# Reading a minibinder's interface with an NTF2 family protein

The target is a nuclear transport factor 2 (NTF2) family protein from a Deltaproteobacteria bacterium: MSDTSGALAADREFFKALTDGNGDALNRLLADDFILIDVMRGMEVAKTALVELVGSGQLKFESITPADVHERRYGPTAIVSGRTTMRMRFEQTSVTVQSRYVHIYIEDHGSWRMVSAQGTQIAEG

The starting design is a 72-residue minibinder: MRRYTEEELERVLREINELAKQVKNPTTREILLFGVSFARQRVAQIIAAGGEVDDEMLDSLADRIEKAIKED

The two are predicted to dock like this:
Amino acid sequence: MSDTSGALAADREFFKALTDGNGDALNRLLADDFILIDVMRGMEVAKTALVELVGSGQLKFESITPADVHERRYGPTAIVSGRTTMRMRFEQTSVTVQSRYVHIYIEDHGSWRMVSAQGTQIAEG
Amino acid sequence: MRRYTEEELERVLREINELAKQVKNPTTREILLFGVSFARQRVAQIIAAGGEVDDEMLDSLADRIEKAIKED
């Protein structure tokens, strides 16, 4: 039985749910009080808004390429950090963003749920 | 003849953002404010590349926000 299925596995499922447009998967992965601090404007985005954006197809993640991903665990809390290159489309407008991110997970009854996400846009050369 | 000067673009983006804040449904408001952020970033990228911004993207977003306000 592997001990590698925790928050890192949940984080991979999160990125897959985004690229698949899978609102149901996001609903299961995100805590009810989840908040995203968005990479472009630094504003809070609640779970309901993110699930609607992705599940309706209004926001498309055409690709997400994570790199340098690692986990730090503090009891029932796990902090996943990494770097992404994301190609995103809102309706007919596309942008590519490189970011460093932090995703914070809590373990609840054997499941890891994301409670907080923040991306910081980084310059690209 | 340009469609927008840089000063006009900033004014239009501010106006659209203020309009989106008037949407009462909180989820719809967050979504539309996120859409304004996308437009702002795209405008910045076009200008940095030496291009011109036409009115179609900003007008389409404004129309969508106005529709959401009517549906409040």
């Amino acid at each position: 039985m592997s001990d590698t299925s925790g928050a890192l596995a949940a984080d991979r499922e999160f990125f897959k749910a985004l690229t698949d447009g899978n609102g149901d998967a996001l609903n299961r992965l995100l805590a009810d009080d989840f908040i995203l601090i968005d990479v472009m404007r630094g504003m809070e985005v609640a779970k309901t808004a993110l699930v609607e954006l992705v599940g309706s197809g209004q926001l498309k993640f055409e690709s997400i390429t994570p790199a340098d991903v690692h986990e730090r665990r503090y009891g029932p809390t796990a902090i996943v950090s990494g770097r992404t290159t994301m190609r995103m489309r809102f309706e007919q407008t596309s942008v590519t963003v490189q970011s460093r991110y932090v995703h914070i997970y809590i373990e609840d009854h054997g499941s890891w749920r994301m409670v907080s996400a923040q991306g910081t846009q980084i310059a690209e050369g | 003849m340009r469609r927008y000067t840089e000063e006009e673009l900033e004014r239009v983006l501010r106006e659209i953002n203020e309009l989106a804040k008037q949407v009462k449904n909180p989820t719809t408001r967050e979504i539309l404010l996120f859409g304004v952020s996308f437009a702002r970033q795209r405008v910045a990228q076009i200008i940095a590349a030496g291009g011109e911004v036409d009115d179609e993207m900003l007008d389409s977003l404004a129309d969508r926000i106005e529709k959401a306000i009517k549906e409040d």

The binder's second helix lies across a site built from a target helix (Ala49, Leu53), strands (Asp38, Met43, Val95) and loops (Met40, Arg41). Its third helix reaches the target's Gln58, Glu91 and Thr93. Nothing here was assayed: structures and binding effects all come from computation.

Each step mutates the best design so far, called the parent. Mutations always name binder residues.

## Around the target's Arg41

Step 1 is Ser37Asn, at a serine resting against the target's Arg41. The variant is predicted to bind far more tightly and becomes the parent. Asn37 keeps that contact, while binder Glu30 now meets target Met43 and binder Arg40 meets target Arg41. The slightly longer polar side chain may fit this charged patch better.

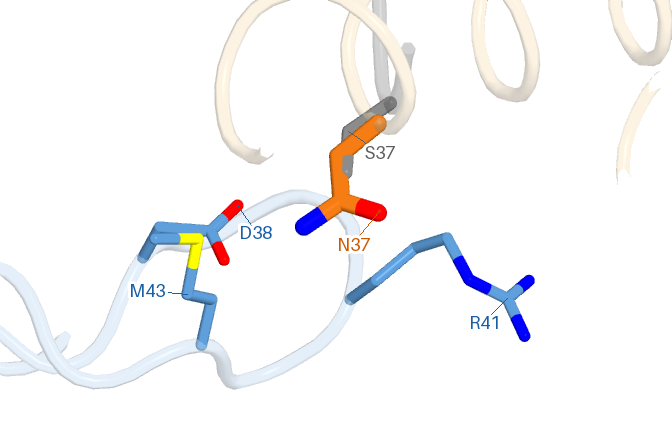
Ser37Asn beside target Asp38, Arg41 and Met43, with the old side chain gray, the new one orange and target residues blue. Dashes in these pictures mark polar contacts in a single prediction; only those that persist from model to model count as bonds in the text.

Step 2 is Arg40Trp/Ser60Arg. Arg40 sits against the target's like-charged Arg41, and Ser60 has no steady partner. Set against the parent, modelled binding is superior, so both mutations stay. Trp40 packs against Arg41, Arg60 hydrogen-bonds to target Gln92, and binder Asn37 gains a hydrogen bond to target Asp38. Relieved repulsion and the new bonds could each contribute.

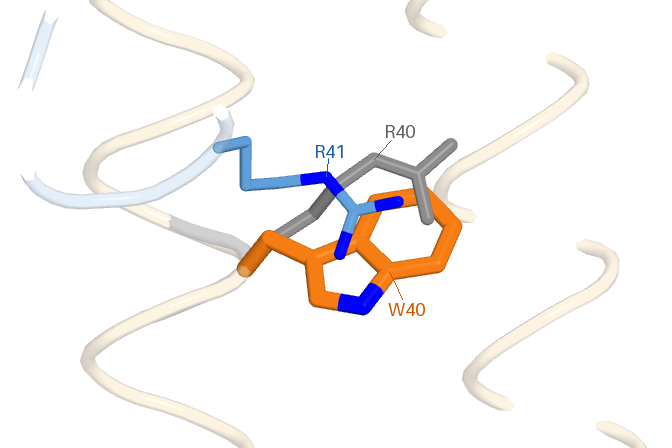
Arg40Trp next to target Arg41.

Step 3, Asn37Glu/Met57Thr, replaces the asparagine bonded to target Asp38 and a methionine lying on target Thr93. Predicted binding comes out weaker. Glu37 forms a salt bridge with target Arg41 but brings negative charge close to Asp38, and Thr57 only grazes Thr93. Either cost might outweigh the bridge.

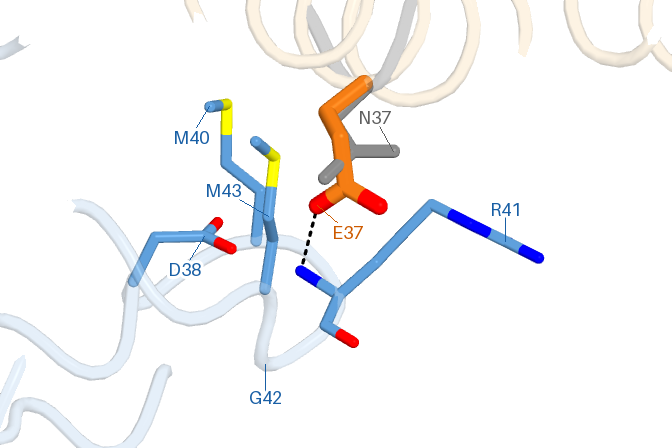
Asn37Glu among target Asp38, Met40, Arg41 and Met43.

## The strand around the target's Val95

Step 4 is Phe38Val/Trp40Arg. Phe38 spreads over target Met40, Met88 through Phe90, and Thr93 through Val95, while Trp40 leans on target Arg41. Computed engagement is comparable, and the parent stands. Val38 still reaches Met40, Phe90, Thr93 and Val95, while Arg40 restores the like-charge pairing. Both changes may be mild, or they may cancel.

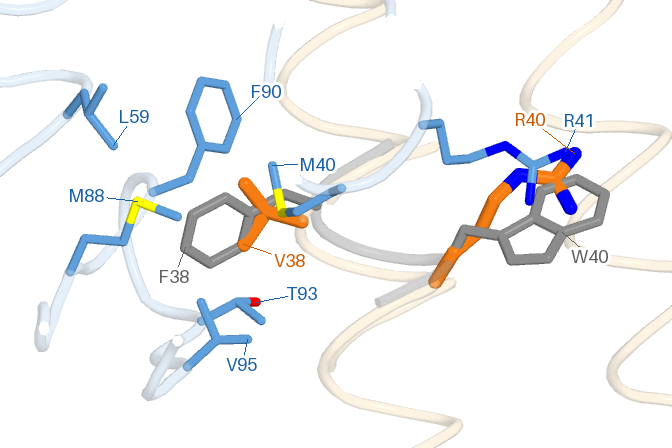
Phe38Val/Trp40Arg with target Met40, Arg41, Phe90 and Val95.

Step 5, Phe38Trp/Gln41Met, changes the same phenylalanine and a glutamine that touches target Met40 and Val95 and hydrogen-bonds to target Gln121. Predicted binding deteriorates. Trp38 hydrogen-bonds to target Thr93, but binder Arg42 and Met57 lose hold of that residue. Met41 reaches target Val97 and gives up the Gln121 bond. Crowding or the missing bond could be responsible.

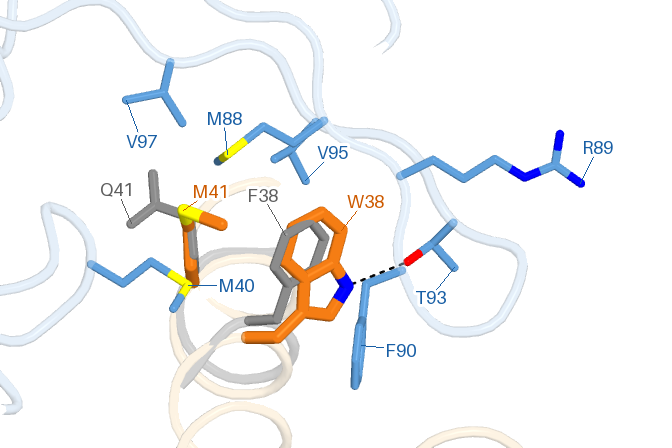
Phe38Trp/Gln41Met near target Met40, Thr93, Val95 and Val97.

Step 6 is Gln45Glu/Ile69Leu. Gln45 hydrogen-bonds to the backbone of target Thr96, and Ile69 has no lasting target contact. Modelled binding is judged equivalent, leaving the parent in place. Glu45 keeps the backbone bond and touches target Val95, and Leu69 stays uninvolved. Binder Arg60 loses its bond to target Gln92, with no evident net cost.

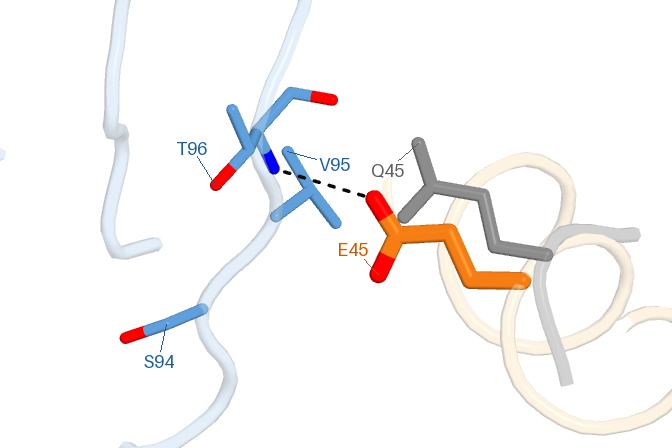
Gln45Glu alongside target Ser94, Val95 and Thr96.

## Either side of the target's Met40

Step 7, Asn37Tyr, replaces the side chain that bonds to target Asp38 and rests on target Arg41. The variant is expected to bind far more loosely. No reliable placement on the target emerges, so there are no contacts to read. The ring may simply be too big for this spot.

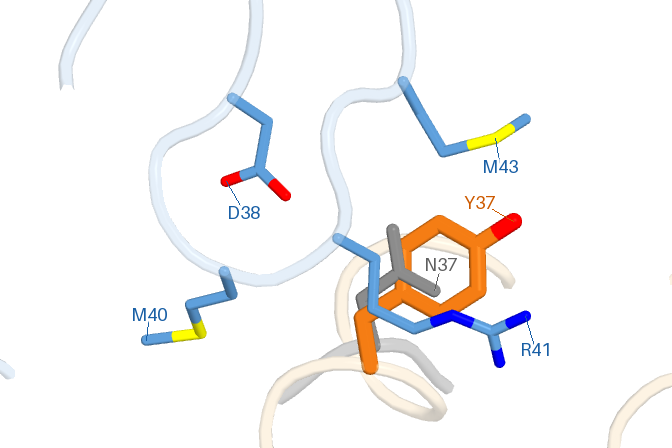
Asn37Tyr with target Asp38, Met40, Arg41 and Met43.

Step 8 is Phe38Pro, at the ring spanning target Met40, Phe90, Val95 and their neighbors. Against the parent, computed binding is far inferior. Pro38 touches only Met40 and Phe90. Since valine was tolerated in step 4, size alone is an unlikely explanation. Proline lacks the backbone NH a helix needs and probably distorts this one.

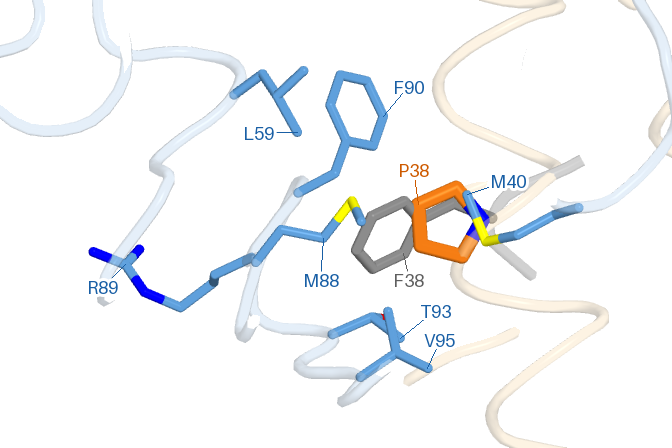
Phe38Pro facing target Met40, Phe90, Thr93 and Val95.

## The margins of the second helix

Step 9, Leu33Met, changes a leucine lying against target Met43. Predicted binding comes out about equal, and the parent is retained. Met33 makes the same contact, suggesting that either nonpolar side chain serves.

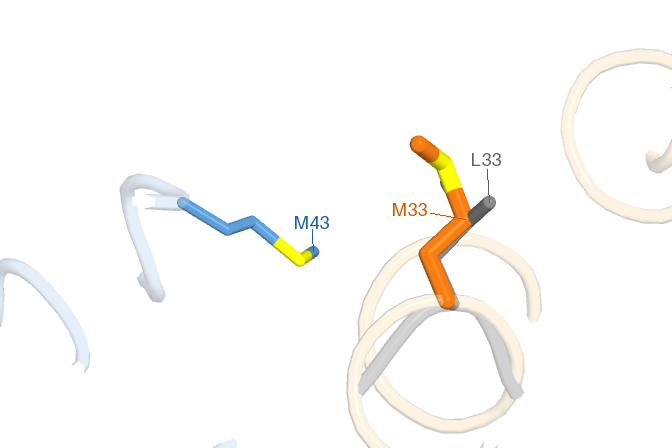
Leu33Met beside target Met43.

Step 10 is Ile47Leu, at a residue with no steady target partner. Modelled engagement is comparable, so Ile47 stays. Leu47 also sits clear of the target, as one might expect for so conservative a swap.

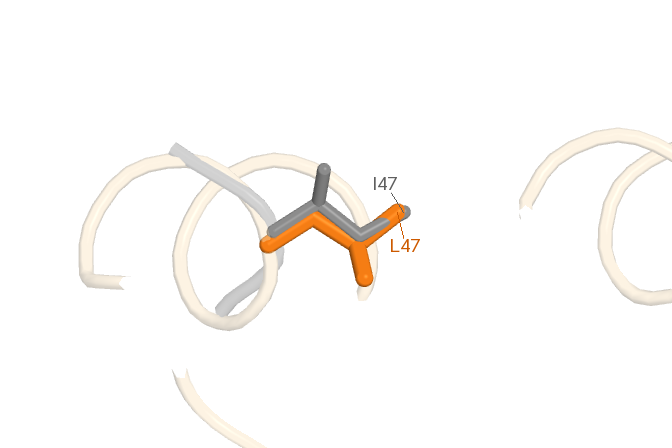
Ile47Leu, with no target residue near enough to draw.

## The patch around the target's Leu53 and Phe90

Step 11 is Phe34Trp/Phe38Leu. Phe34 nestles among target Asp38, Met40, Leu53, Leu59 and Phe90, next to Phe38's broad footprint. Computed binding deteriorates. Trp34 leaves Phe90 and extends to target Leu36, Met43, Val45 and Leu50, while Leu38 keeps much of what valine held in step 4. The larger ring may fit awkwardly, though the pairing prevents a firm assignment.

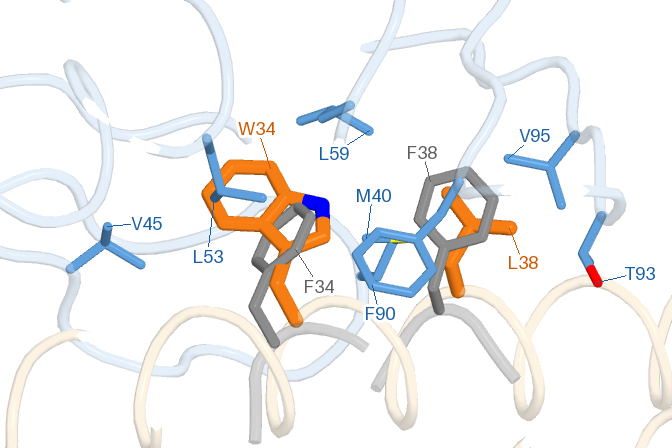
Phe34Trp/Phe38Leu among target Met40, Val45, Leu53, Phe90 and Val95.

Step 12, Ile31His/Phe34Met, alters that same Phe34 and an isoleucine lying on target Glu52 and Leu53. Predicted binding is judged far worse. His31 hydrogen-bonds to target Gln58 and Glu91, and Met34 retains only Phe90. Binder Thr27 loses target Thr48 and Ala49, and binder Glu30 loses its bond to the backbone of target Ala46. This end of the helix seems to have slipped from its hydrophobic seat.

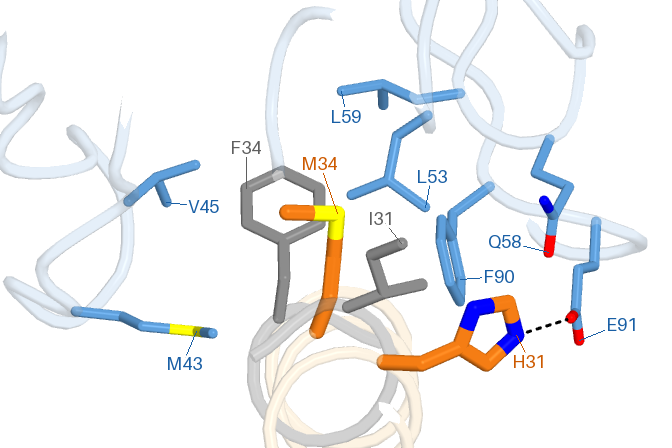
Ile31His/Phe34Met near target Leu53, Gln58, Phe90 and Glu91.

Step 13 is Phe34Leu alone, again at the ring between target Met40 and Leu53. Binding is expected to be on par with the parent, which stays. Leu34 touches just target Asp38 and Val45, but binder Ile31 picks up target Phe90 and binder Phe38 picks up target Leu59. The neighbors appear to compensate.

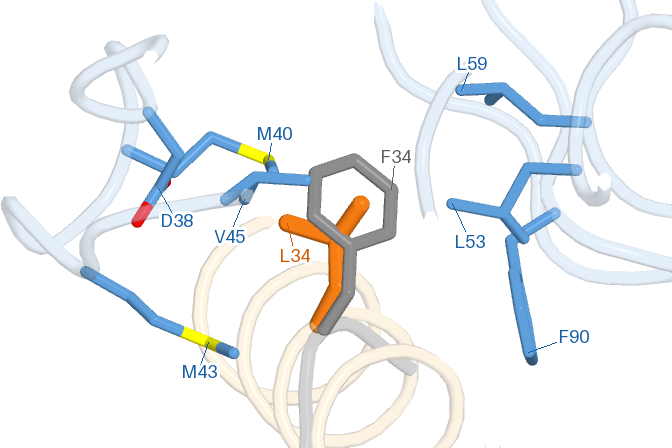
Phe34Leu with target Asp38, Met40, Val45 and Leu53.

Step 14, Phe38Val/Arg42Lys, changes the ring covering target Met40, Phe90 and Val95, plus an arginine lying on target Thr93 and Val95. Modelled binding is superior, and this variant becomes the parent. Val38 holds the same partners as in step 4. Lys42 keeps the arginine's contacts and adds a hydrogen bond to the backbone of target Ser94. That bond is a plausible contributor, but neither mutation is tried alone.

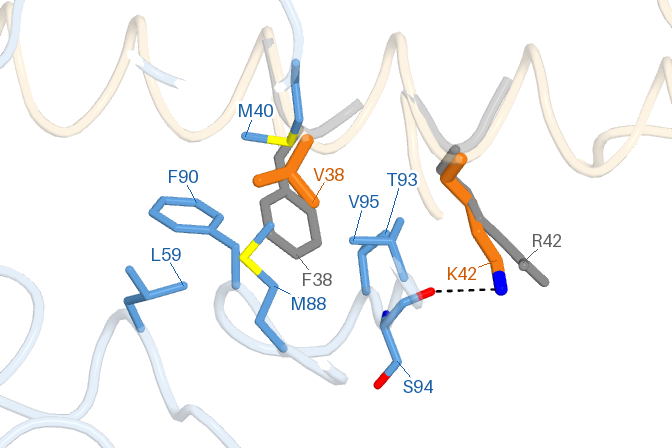
Phe38Val/Arg42Lys against target Met40, Phe90, Thr93, Ser94 and Val95.

Step 15 is Phe34Lys. In the new parent, Phe34 touches target Asp38, Met40, Leu53 and Leu59. Predicted binding comes out far weaker, and the modelling cannot settle on a bound arrangement. Burying a charge among mostly nonpolar residues is probably too costly, even with Asp38 nearby.

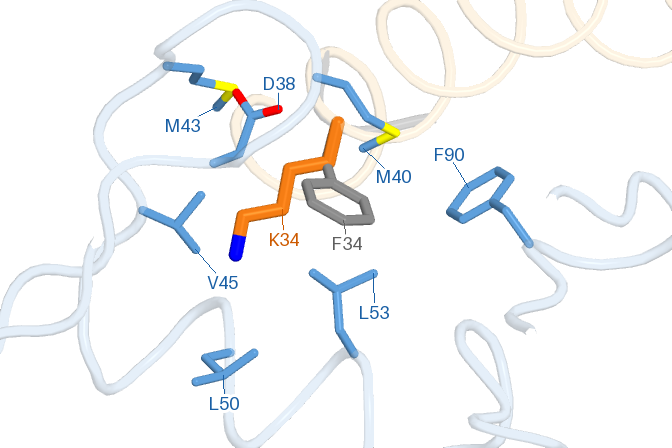
Phe34Lys laid onto the parent's pose, near target Asp38, Met40, Leu53 and Phe90.

## The polar rim

Step 16, Lys42Leu/Arg60Thr, replaces the residues that hydrogen-bond to target Ser94 and Gln92. Computed engagement is greatly reduced. Leu42 still lies on target Thr93 and Val95 but cannot make the Ser94 bond, and Thr60 finds no steady partner. Losing these polar links, along with two positive charges, likely matters, though each mutation's share is unknown.

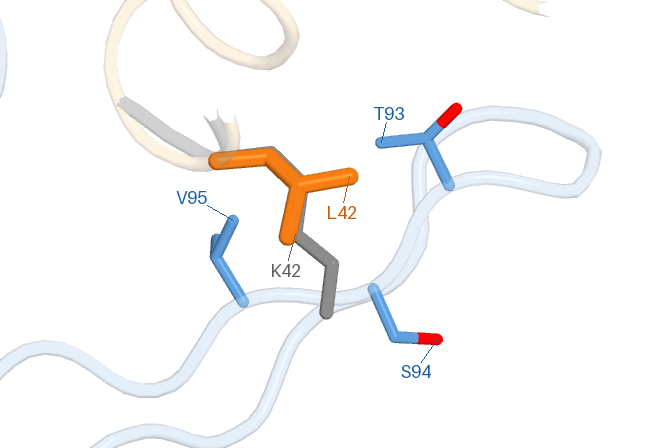
Lys42Leu beside target Thr93, Ser94 and Val95.

Step 17 is Asn37Phe/Arg64Lys. Asn37 bonds to target Asp38 and touches target Met40 and Arg41, while Arg64 hydrogen-bonds to target Gln58 and forms a salt bridge with target Glu91. Predicted binding deteriorates sharply. Phe37 abandons Asp38 and Arg41, lying instead on target Met40, Met88 and Val97, and Lys64 keeps only the salt bridge. The result echoes Asn37Tyr, though the lost Gln58 bond may also count.

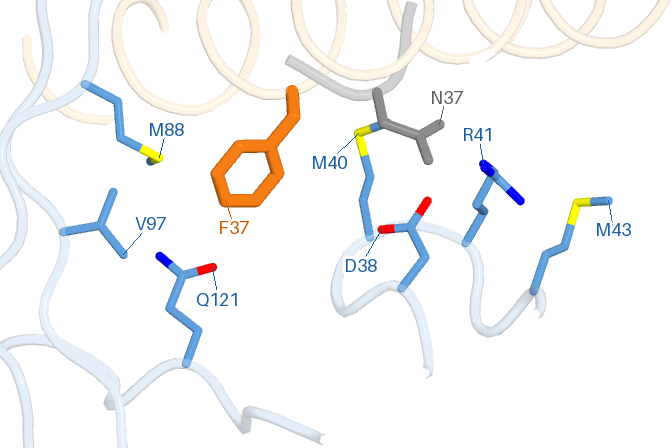
Asn37Phe among target Asp38, Met40, Arg41, Met88 and Val97.

## The whole interface

The best design is the one from step 14, carrying Ser37Asn/Phe38Val/Arg40Trp/Arg42Lys/Ser60Arg. It is predicted to bind far better than the start, with a confidently modelled interface.

Its sequence is: MRRYTEEELERVLREINELAKQVKNPTTREILLFGVNVAWQKVAQIIAAGGEVDDEMLDRLADRIEKAIKED

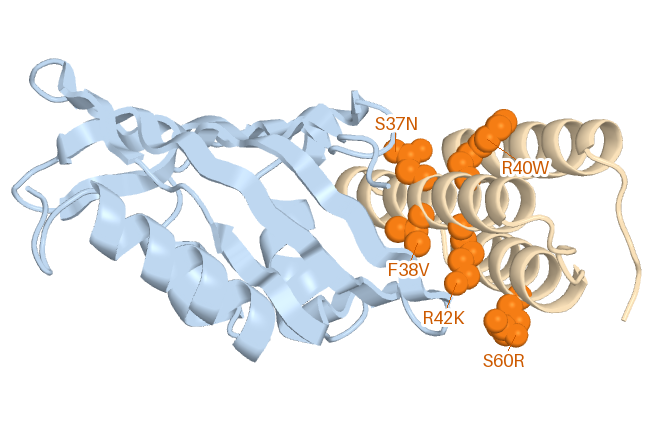
The final complex, with the target pale blue, the binder pale orange and side chains that differ from the start as orange spheres.

The predictions favor a hydrophobic stripe along the binder's second helix: Ile31 against target Leu53, phenylalanine or leucine at 34, and valine or phenylalanine at 38 over target Met40, Phe90 and Val95. At binder position 37 they favor a compact, neutral hydrogen-bonding residue, with Asn beside target Asp38 giving the clearest single gain.

Around that core, the favored design puts Trp40 against target Arg41 and makes polar links from Gln41 to target Gln121, Lys42 to Ser94, Arg60 to Gln92, and Arg64 to Gln58 and Glu91. These preferences are less certain because they come from paired mutations. Binder positions 33, 45, 47 and 69 accept the similar residues tried.

The predictions argue against aromatic rings at 37, lysine at 34, proline at 38, and giving up the polar links at 42 and 60 together.